A nanobody for a Clostridiaceae anti-sigma factor antagonist

The surface this nanobody covers, on an anti-sigma factor antagonist from Clostridiaceae, is built mostly from helices, with a small contribution from a loop. Leucine, isoleucine, valine and methionine side chains lie there among serines, a threonine and several lysines.

Target sequence: MIIETYIQEHIKIVKISGEVNFENYREFGEGLMRSIKGSHNILLDLEGLTYLNSMGLSCIVKAYAFVKKDKRDFKLCALKEPIKKLFTITKLDKMIALYETLEDARSAYKK

Starting nanobody sequence: EVQLVESGGGLVQAGGSLRLSCVASGITIKNRIMAWYRQPPGNERDWVATIVDEFTFYADSVKGRFTVSRDNAKNTLYLQMNSLEPEDTATYYCWDNEDEIWGQGTLVTVSS

Predicted starting complex, target first:
């Protein structure tokens, strides 16, 4: 799996591609925690994320909790249906803002 | 075989407290995403609380009154319910995300 970051309109976009599984979830968690450092509001772009297990989901929740404790916003976008189902089944979609597209999430930040 | 067994339900007066337990076997609950749900009589199953590692999340209707926790040494998930209201009357279910396993449920009845 690959994590790429860039800043656009004062938002740090963290793009995640590939699979997060039992063999790489620690590397994913460490990389994600590094990527959310700083002062920017965070937008995770999950368009390229094809698989996520419960350990990977926990890594995302840890990142969310860190950013929220730091008084910053944390949003997700472009989840594929199997991954979106992980959030809806756990009801994490009621706590973490999910958007259909990158543009929808960016528009929510401009309020 | 993976099993979740809830216990600790019963009859309690409004304003009272109750602690539910969910004992797991066949899995280790440490680091798992687990949740409590409840089904009021004649209604659909509603989400109550989720625990992810050390982080906890609650439905608005129970926030500030209920606390989810786990004891990894006992392989047990807890739900501490305080300031109970008649609207909290339901069968409470423990749920494990990874195996998508439900417990059998434990009935909580809150009388006015």
């Amino acid at each position: 799996m690959i994590i790429e970051t860039y800043i656009q309109e004062h938002i740090k976009i963290v793009k995640i591609s590939g699979e997060v599984n039992f063999e790489n979830y620690r590397e994913f968690g460490e990389g994600l925690m590094r990527s959310i450092k700083g002062s920017h509001n965070i937008l995770l772009d999950l368009e390229g994320l094809t698989y996520l297990n419960s350990m990977g989901l926990s890594c995302i929740v840890k990142a969310y909790a860190f950013v929220k404790k730091d008084k910053r916003d944390f949003k997700l976008c472009a989840l594929k249906e199997p991954i979106k189902k992980l959030f809806t089944i756990t009801k994490l979609d009621k706590m973490i803002a999910l958007y259909e597209t990158l543009e929808d999430a960016r528009s929510a930040y401009k309020k | 075989e993976v099993q979740l067994v809830e216990s600790g339900g019963g009859l309690v007066q409004a304003g009272g407290s109750l602690r539910l337990s969910c004992v797991a076997s066949g899995i280790t609950i440490k680091n798992r995403i687990m949740a409590w749900y409840r089904q009021p009589p004649g209604n659909e199953r509603d989400w109550v609380a989720t625990i992810v590692d050390e982080f906890t999340f609650y439905a608005d209707s129970v926030k500030g009154r209920f606390t989810v926790s786990r004891d990894n040494a006992k392989n047990t998930l807890y739900l501490q319910m305080n300031s109970l209201e008649p609207e909290d009357t339901a069968t409470y279910y423990c749920w494990d995300n990874e195996d998508e396993i439900w417990g059998q449920g434990t009935l909580v009845t809150v009388s006015s």

All structures and outcomes here are computed, not measured, with effects on binding inferred from modelled complexes. Residues are numbered sequentially along each chain, not by an antibody scheme. Every substitution is in the binder, and each trial is made on and compared with the template, meaning the best design so far. The first template is the starting nanobody, which cannot be placed on the target with any certainty.

What does E98N, in the binder's CDR3 loop, do?

Prediction: The variant ranks about level with the template. Replacing the acidic glutamate with a neutral amide gives a model in which Asn98 hydrogen bonds to the target's Ser58. That bond brings no overall gain, and the starting design remains the template.

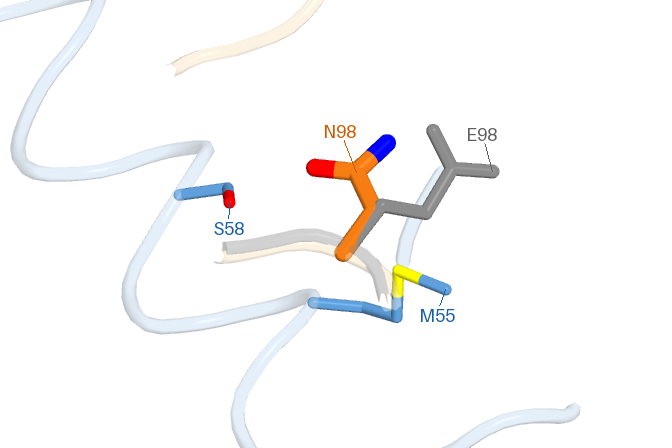
E98N near the target's Met55 and Ser58, with the old binder overlaid on the new pose, the old side chain in gray, the new one in orange and target residues in blue. Each close-up shows one of several predicted models, with close polar atoms joined by dashes; the text goes by what most predictions agree on, which may be fewer bonds.

How does the design respond to Y58T in CDR2?

Prediction: Y58T is expected to help, and it is carried forward. The binder now has a defined position on the target, yet its Thr58 only grazes the target's Met95. So light a contact hardly explains the gain. Removing the bulky tyrosine may let CDR2 settle, or the smaller, branched residue may suit the local backbone.

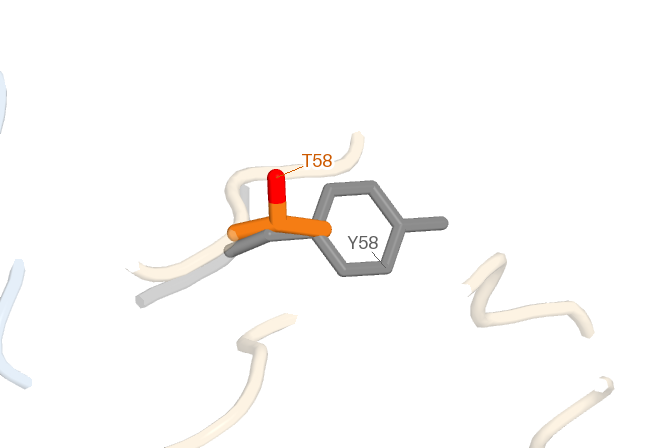
Y58T, with no target residue close enough to be drawn.

What comes of pairing V52I with T58Y, both in CDR2?

Prediction: This variant is expected to be a weaker binder and is dropped. In the template, the binder's Val52 rests against the target's Ser58, Val61 and Leu92, and Thr58 brushes Met95. The variant has no dependable placement. Isoleucine might crowd the valine's space, but restoring the tyrosine also undoes the previous gain and could be explanation enough.

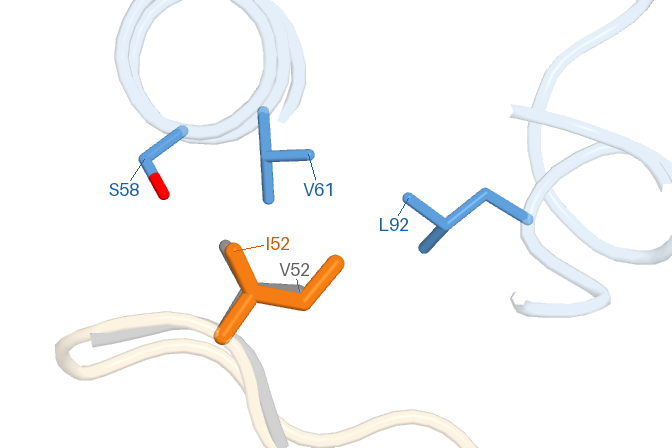
V52I overlaid on the template's pose, beside the target's Ser58, Val61 and Leu92.

What happens with N31D and I33R in CDR1?

Prediction: The pair ranks far lower, so the template stays. The binder's Asn31 lies against the target's Met55, and Ile33 against Leu57 and Thr90. With both replaced, the complex becomes uncertain. Each substitution brings a charge to uncharged partners, where shedding water is probably costly, though the trial cannot divide the blame.

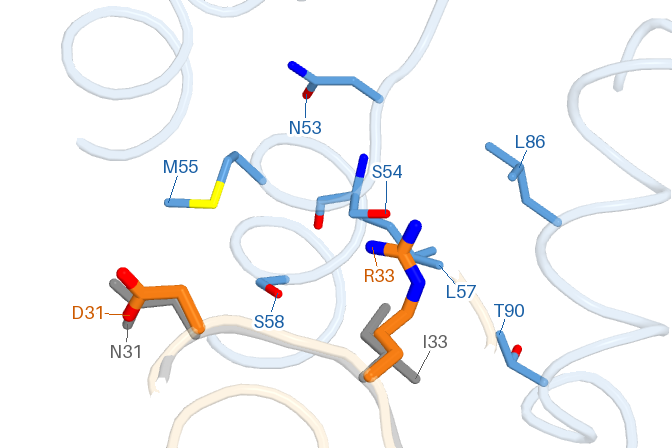
I33R and N31D overlaid on the template's pose, near target residues including Met55, Leu57 and Thr90.

How does I33R fare alongside F57Y in CDR2?

Prediction: Together they are predicted to diminish binding sharply, and neither is kept. The template sets Ile33 against the target's Leu57 and Thr90, and Phe57 against Val61, Leu92 and Met95, whereas the variant cannot be reliably positioned. Arg33 is common to this large drop and the previous one, which makes its long, charged side chain the likelier cause. The tyrosine's own effect is unresolved.

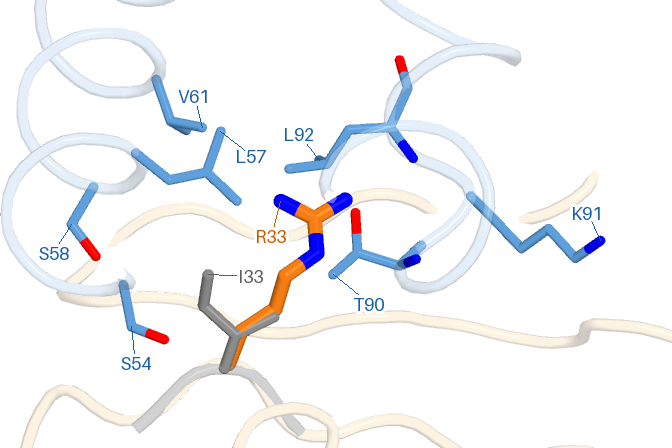
I33R overlaid on the template's pose, among target residues including Leu57, Val61 and Thr90.

What is the effect of D53N with F57L, both in CDR2?

Prediction: The combination is expected to hurt and is set aside. The binder's Asp53 has no lasting contact with the target, while Phe57 covers the hydrophobic group of Val61, Leu92 and Met95. No clear binding arrangement survives the changes. Leucine is still hydrophobic but lacks the ring's broad face, which may matter, although its effect cannot be separated from that of losing the charge at position 53.

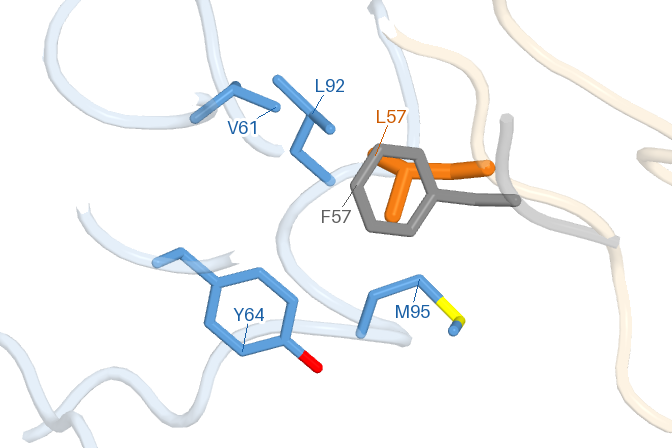
F57L beside the target's Val61, Tyr64, Leu92 and Met95.

Where do W95M and E98Y, in CDR3, leave the design?

Prediction: It ranks lower, and the template is unchanged. The binder's Trp95 leans on the target's Ile89 and Thr90, and Glu98 just reaches Ser54. The variant's placement is doubtful. Trading a rigid indole for a slim, flexible methionine plausibly removes support, but the added tyrosine could also be responsible.

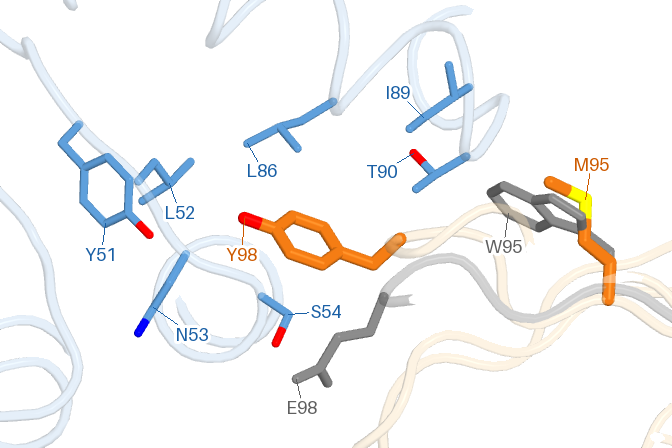
E98Y and W95M near target residues including Ser54, Ile89 and Thr90.

What follows from F57S and T58N in CDR2?

Prediction: Binding is expected to stay about the same, and the template is retained. Of the phenylalanine's three target partners, Ser57 keeps only Met95, and Asn58 loses the threonine's faint contact with that residue.

The binder also shifts. Its Ile33 leaves the target's Leu57 and Thr90 for Val61, its Thr50 gives up a hydrogen bond to the backbone of Thr90, and both Thr50 and Val52 meet Met95. These new contacts may offset the losses, so the tie does not show that the ring is dispensable in the template's pose.

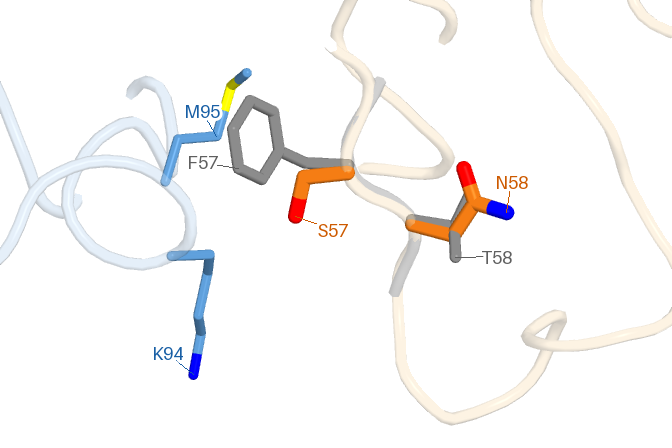
F57S and T58N near the target's Lys94 and Met95, with the old binder overlaid on the new pose.

How do V52F and D53L, neighbors in CDR2, perform?

Prediction: They are predicted to diminish binding and are not adopted. The binder's Val52 fits against the target's Ser58, Val61 and Leu92, while Asp53 has no regular partner. With two larger hydrophobic residues there, the binder's position is no longer well defined. The phenyl ring may be too big for the site, though the leucine may contribute too.

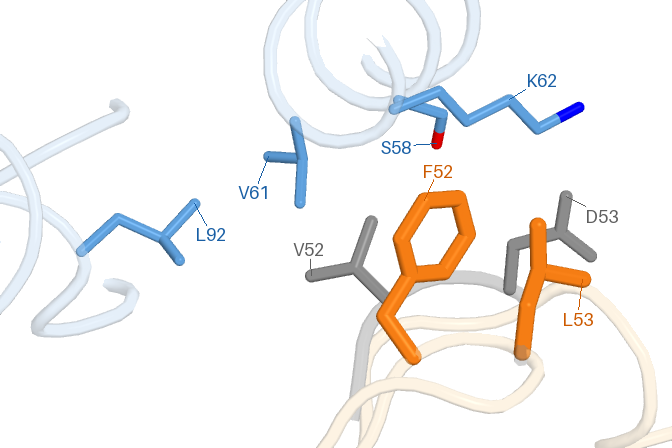
V52F and D53L beside the target's Ser58, Val61, Lys62 and Leu92.

What about T50E with V52Q, also in CDR2?

Prediction: This design is expected to be a much weaker binder and is discarded. In the template, Thr50 hydrogen bonds to the backbone of the target's Thr90, and Val52 makes its compact contact with Ser58, Val61 and Leu92. The variant yields no trustworthy complex. Glutamate normally cannot donate a hydrogen bond as threonine does, and glutamine brings a polar amide to a largely nonpolar spot, so either could be damaging.

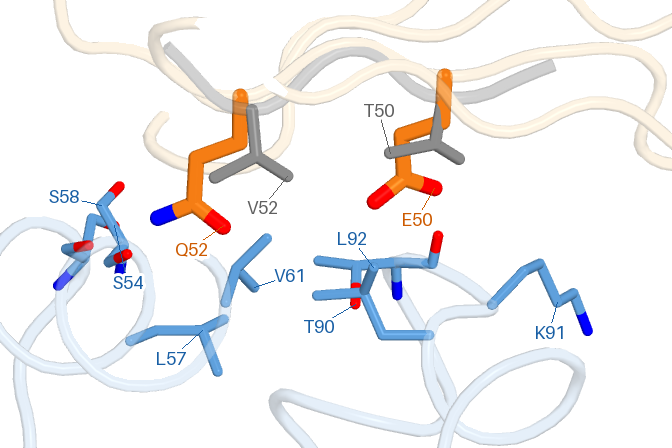
V52Q and T50E overlaid on the template's pose, near target residues including Ser58, Val61, Thr90 and Leu92.

What does I33D do on its own in CDR1?

Prediction: I33D is expected to hurt badly, and the template stands. The isoleucine's contacts with the target's Leu57 and Thr90 give way to an uncertain placement, and this time one substitution is responsible. Taken with the two arginine variants, the result suggests that this spot needs a nonpolar side chain and tolerates neither charge.

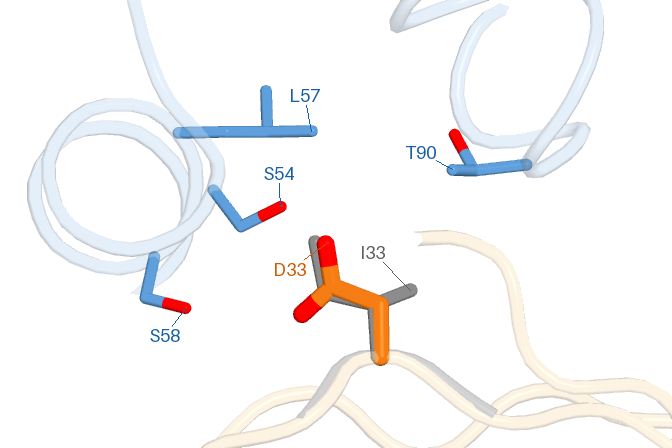
I33D overlaid on the template's pose, beside the target's Ser54, Leu57, Ser58 and Thr90.

How does N97F in CDR3 compare with the template?

Prediction: N97F is predicted to boost binding and joins the template. Asn97 touches only the target's Thr90, whereas Phe97 spreads across Ser54, Leu86, Ile89 and Thr90. The binder's framework residue Tyr37 loses a hydrogen bond to the backbone of Ile89, but covering more of this nonpolar patch appears to outweigh that loss.

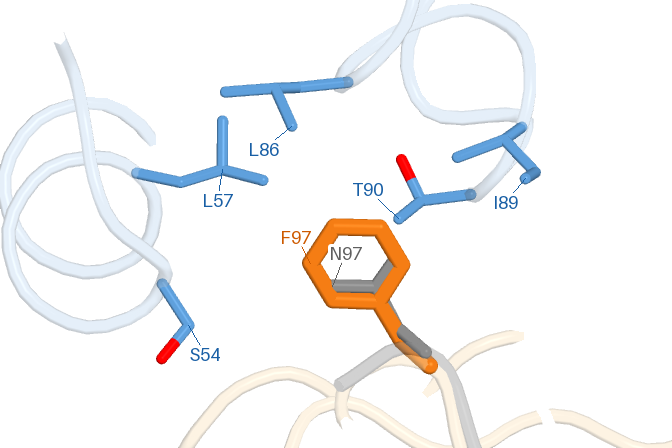
N97F among the target's Ser54, Leu57, Leu86, Ile89 and Thr90.

What results from F97S at the same position?

Prediction: The serine variant ranks lower, so Phe97 stays. Ser97 holds none of the ring's contacts with the target's Ser54, Leu86, Ile89 and Thr90. Elsewhere in the binder, Ile33 picks up Ser54, and Tyr37 regains its bond to the Ile89 backbone while losing touch with Lys91. Serine seems too small and polar to cover the patch.

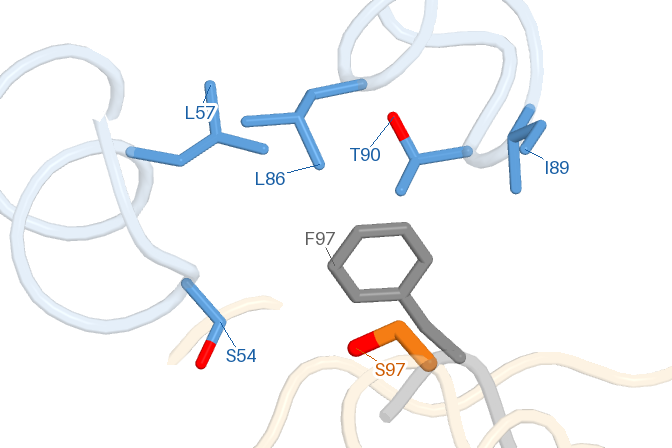
F97S with the target's Ser54, Leu57, Leu86, Ile89 and Thr90.

How does the binder do with F55L in CDR2 and F97I in CDR3?

Prediction: It is expected to be a weaker binder, and both substitutions are left behind. The binder's Leu55 meets the same target residues as Phe55, namely Val61, Lys62 and Ala65. Ile97 keeps Ile89 and Thr90 but misses Ser54 and Leu86, and Tyr37 again trades its Lys91 contact for the Ile89 backbone bond. The contacts point toward position 97, although the two changes are not tested apart.

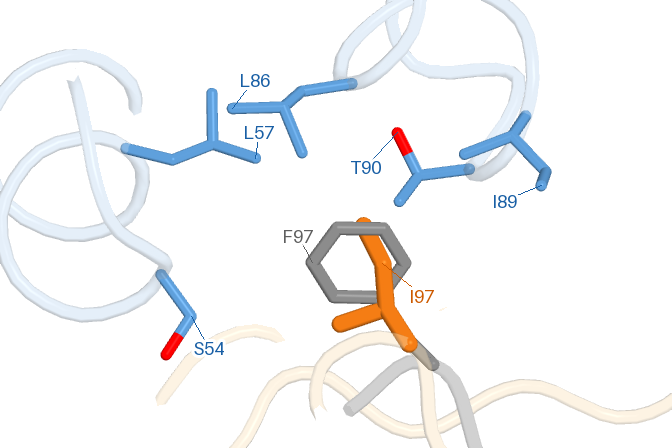
F97I with the target's Ser54, Leu57, Leu86, Ile89 and Thr90.

What happens when F57R in CDR2 accompanies F97L in CDR3?

Prediction: The pair is expected to hurt, and the template holds. The binder's Phe57 now touches the target's Val61, Tyr64, Leu92 and Met95, of which Arg57 retains only Met95. Leu97 reaches Leu86 and Thr90 but not Ser54 or Ile89.

The binder's Asn31 gains Met55, Ile33 gains Ser54, and Tyr37 bonds to the Ile89 backbone, while the framework contacts of Tyr37 with Lys91 and Trp47 with Lys94 disappear. Both replacements cover less than the rings do, and either may account for the decline.

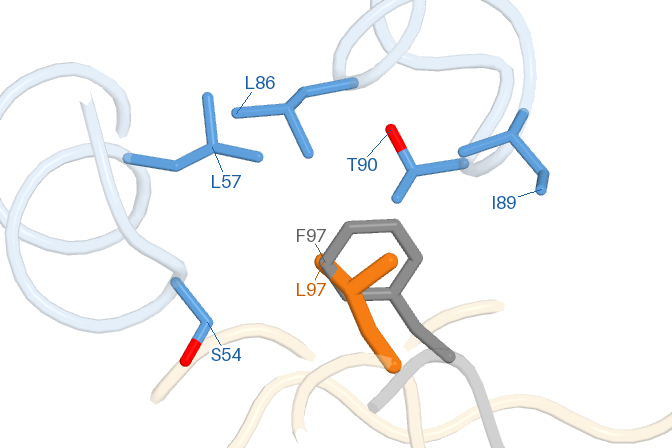
F97L with the target's Ser54, Leu57, Leu86, Ile89 and Thr90.

What do D53N and F57Y do together in CDR2?

Prediction: They are predicted to boost binding greatly, and both enter the template. Tyr57 keeps the target's Leu92 and Met95, exchanges Val61 and Tyr64 for Lys91, and adds a hydrogen bond to the backbone of Thr90. Asn53 lightly brushes the target's Ser58, where aspartate has no stable contact. Nearby, the binder's Phe55 gains Tyr64 and loses Lys62, and Val52 loses Leu92.

A ring that also carries a hydroxyl plausibly suits a hydrophobic patch edged by accessible backbone, but neither substitution can take sole credit. Each appears earlier in a lower-ranking pair on an older template, so a poor pair need not rule out both its members.

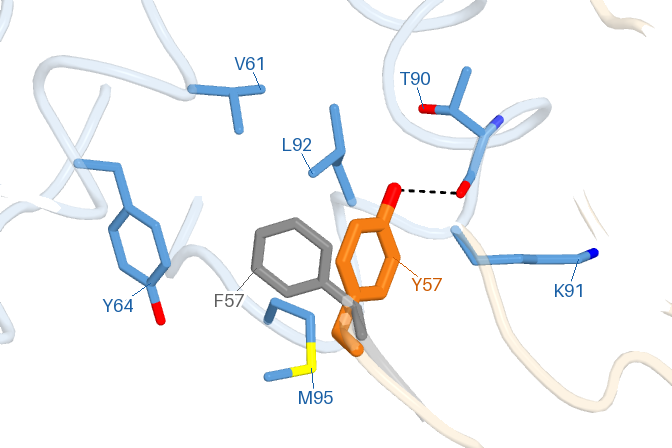
F57Y among the target's Val61, Tyr64, Thr90, Lys91, Leu92 and Met95.

What is the result of K30S in CDR1 with F55V in CDR2?

Prediction: The variant ranks higher and becomes the template. Neither lysine nor serine at binder position 30 makes a persistent target contact. Val55 keeps the target's Val61 and swaps the phenylalanine's Tyr64 contact for Met95, while the binder's Asn53 forms a hydrogen bond to the backbone of Ser58. The smaller residue may let CDR2 sit more snugly, though an indirect effect of K30S remains possible.

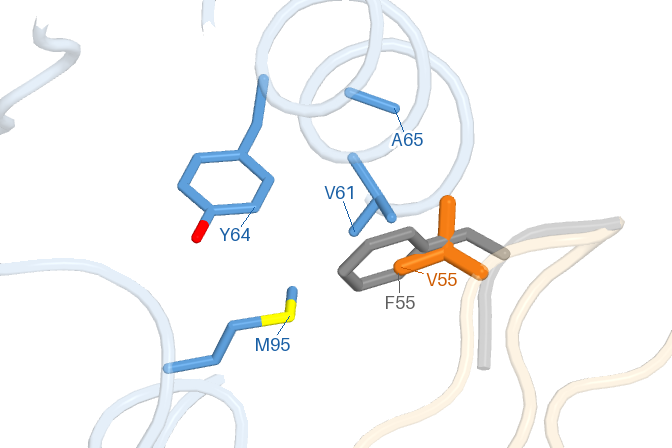
F55V beside the target's Val61, Tyr64, Ala65 and Met95.

This design is the best overall. It carries K30S, D53N, F55V, F57Y, Y58T and N97F, ranks far higher than the start, and has a confidently modelled interface.

Final nanobody sequence: EVQLVESGGGLVQAGGSLRLSCVASGITISNRIMAWYRQPPGNERDWVATIVNEVTYTADSVKGRFTVSRDNAKNTLYLQMNSLEPEDTATYYCWDFEDEIWGQGTLVTVSS

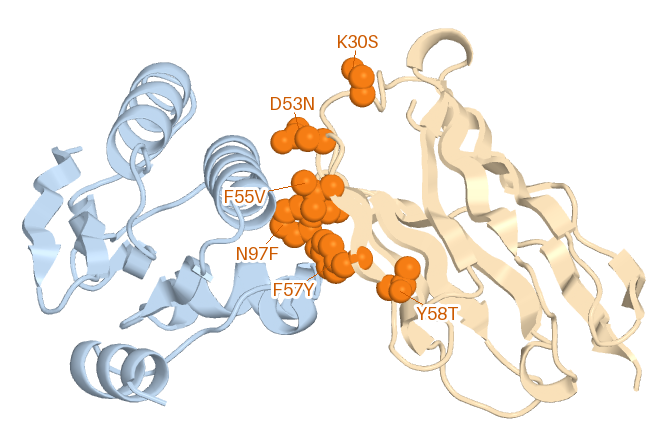
The whole final complex, with the target in pale blue, the binder in pale orange and side chains that differ from the start as orange spheres.

What does this target want from a binder? The predictions favor nonpolar cover for its helices, with compact side chains in some places and rings in others. The binder's Ile33 lies on the target's Leu57 and Thr90, Val52 on Ser58 and Val61, and Val55 on Val61 and Met95. Among the rings, Phe97 covers Ser54, Ile89 and Thr90, Trp95 meets Ile89, Tyr57 rests on Lys91, Leu92 and Met95, and the framework's Trp47 lies along Lys91 and Lys94.

The favored design also directs neutral polar groups at the target's backbone, with Thr50 and Tyr57 bonding to Thr90, and Asn53 to Ser58. At binder position 58, threonine is preferred to tyrosine.

The predictions argue most clearly against charge at binder position 33 and against giving up the ring at 97, even when a hydrogen bond is recovered elsewhere. Less certainly, because the evidence comes from paired substitutions, they discourage glutamate at 50, larger or polar residues at 52, leucine or arginine at 57, and replacing Trp95.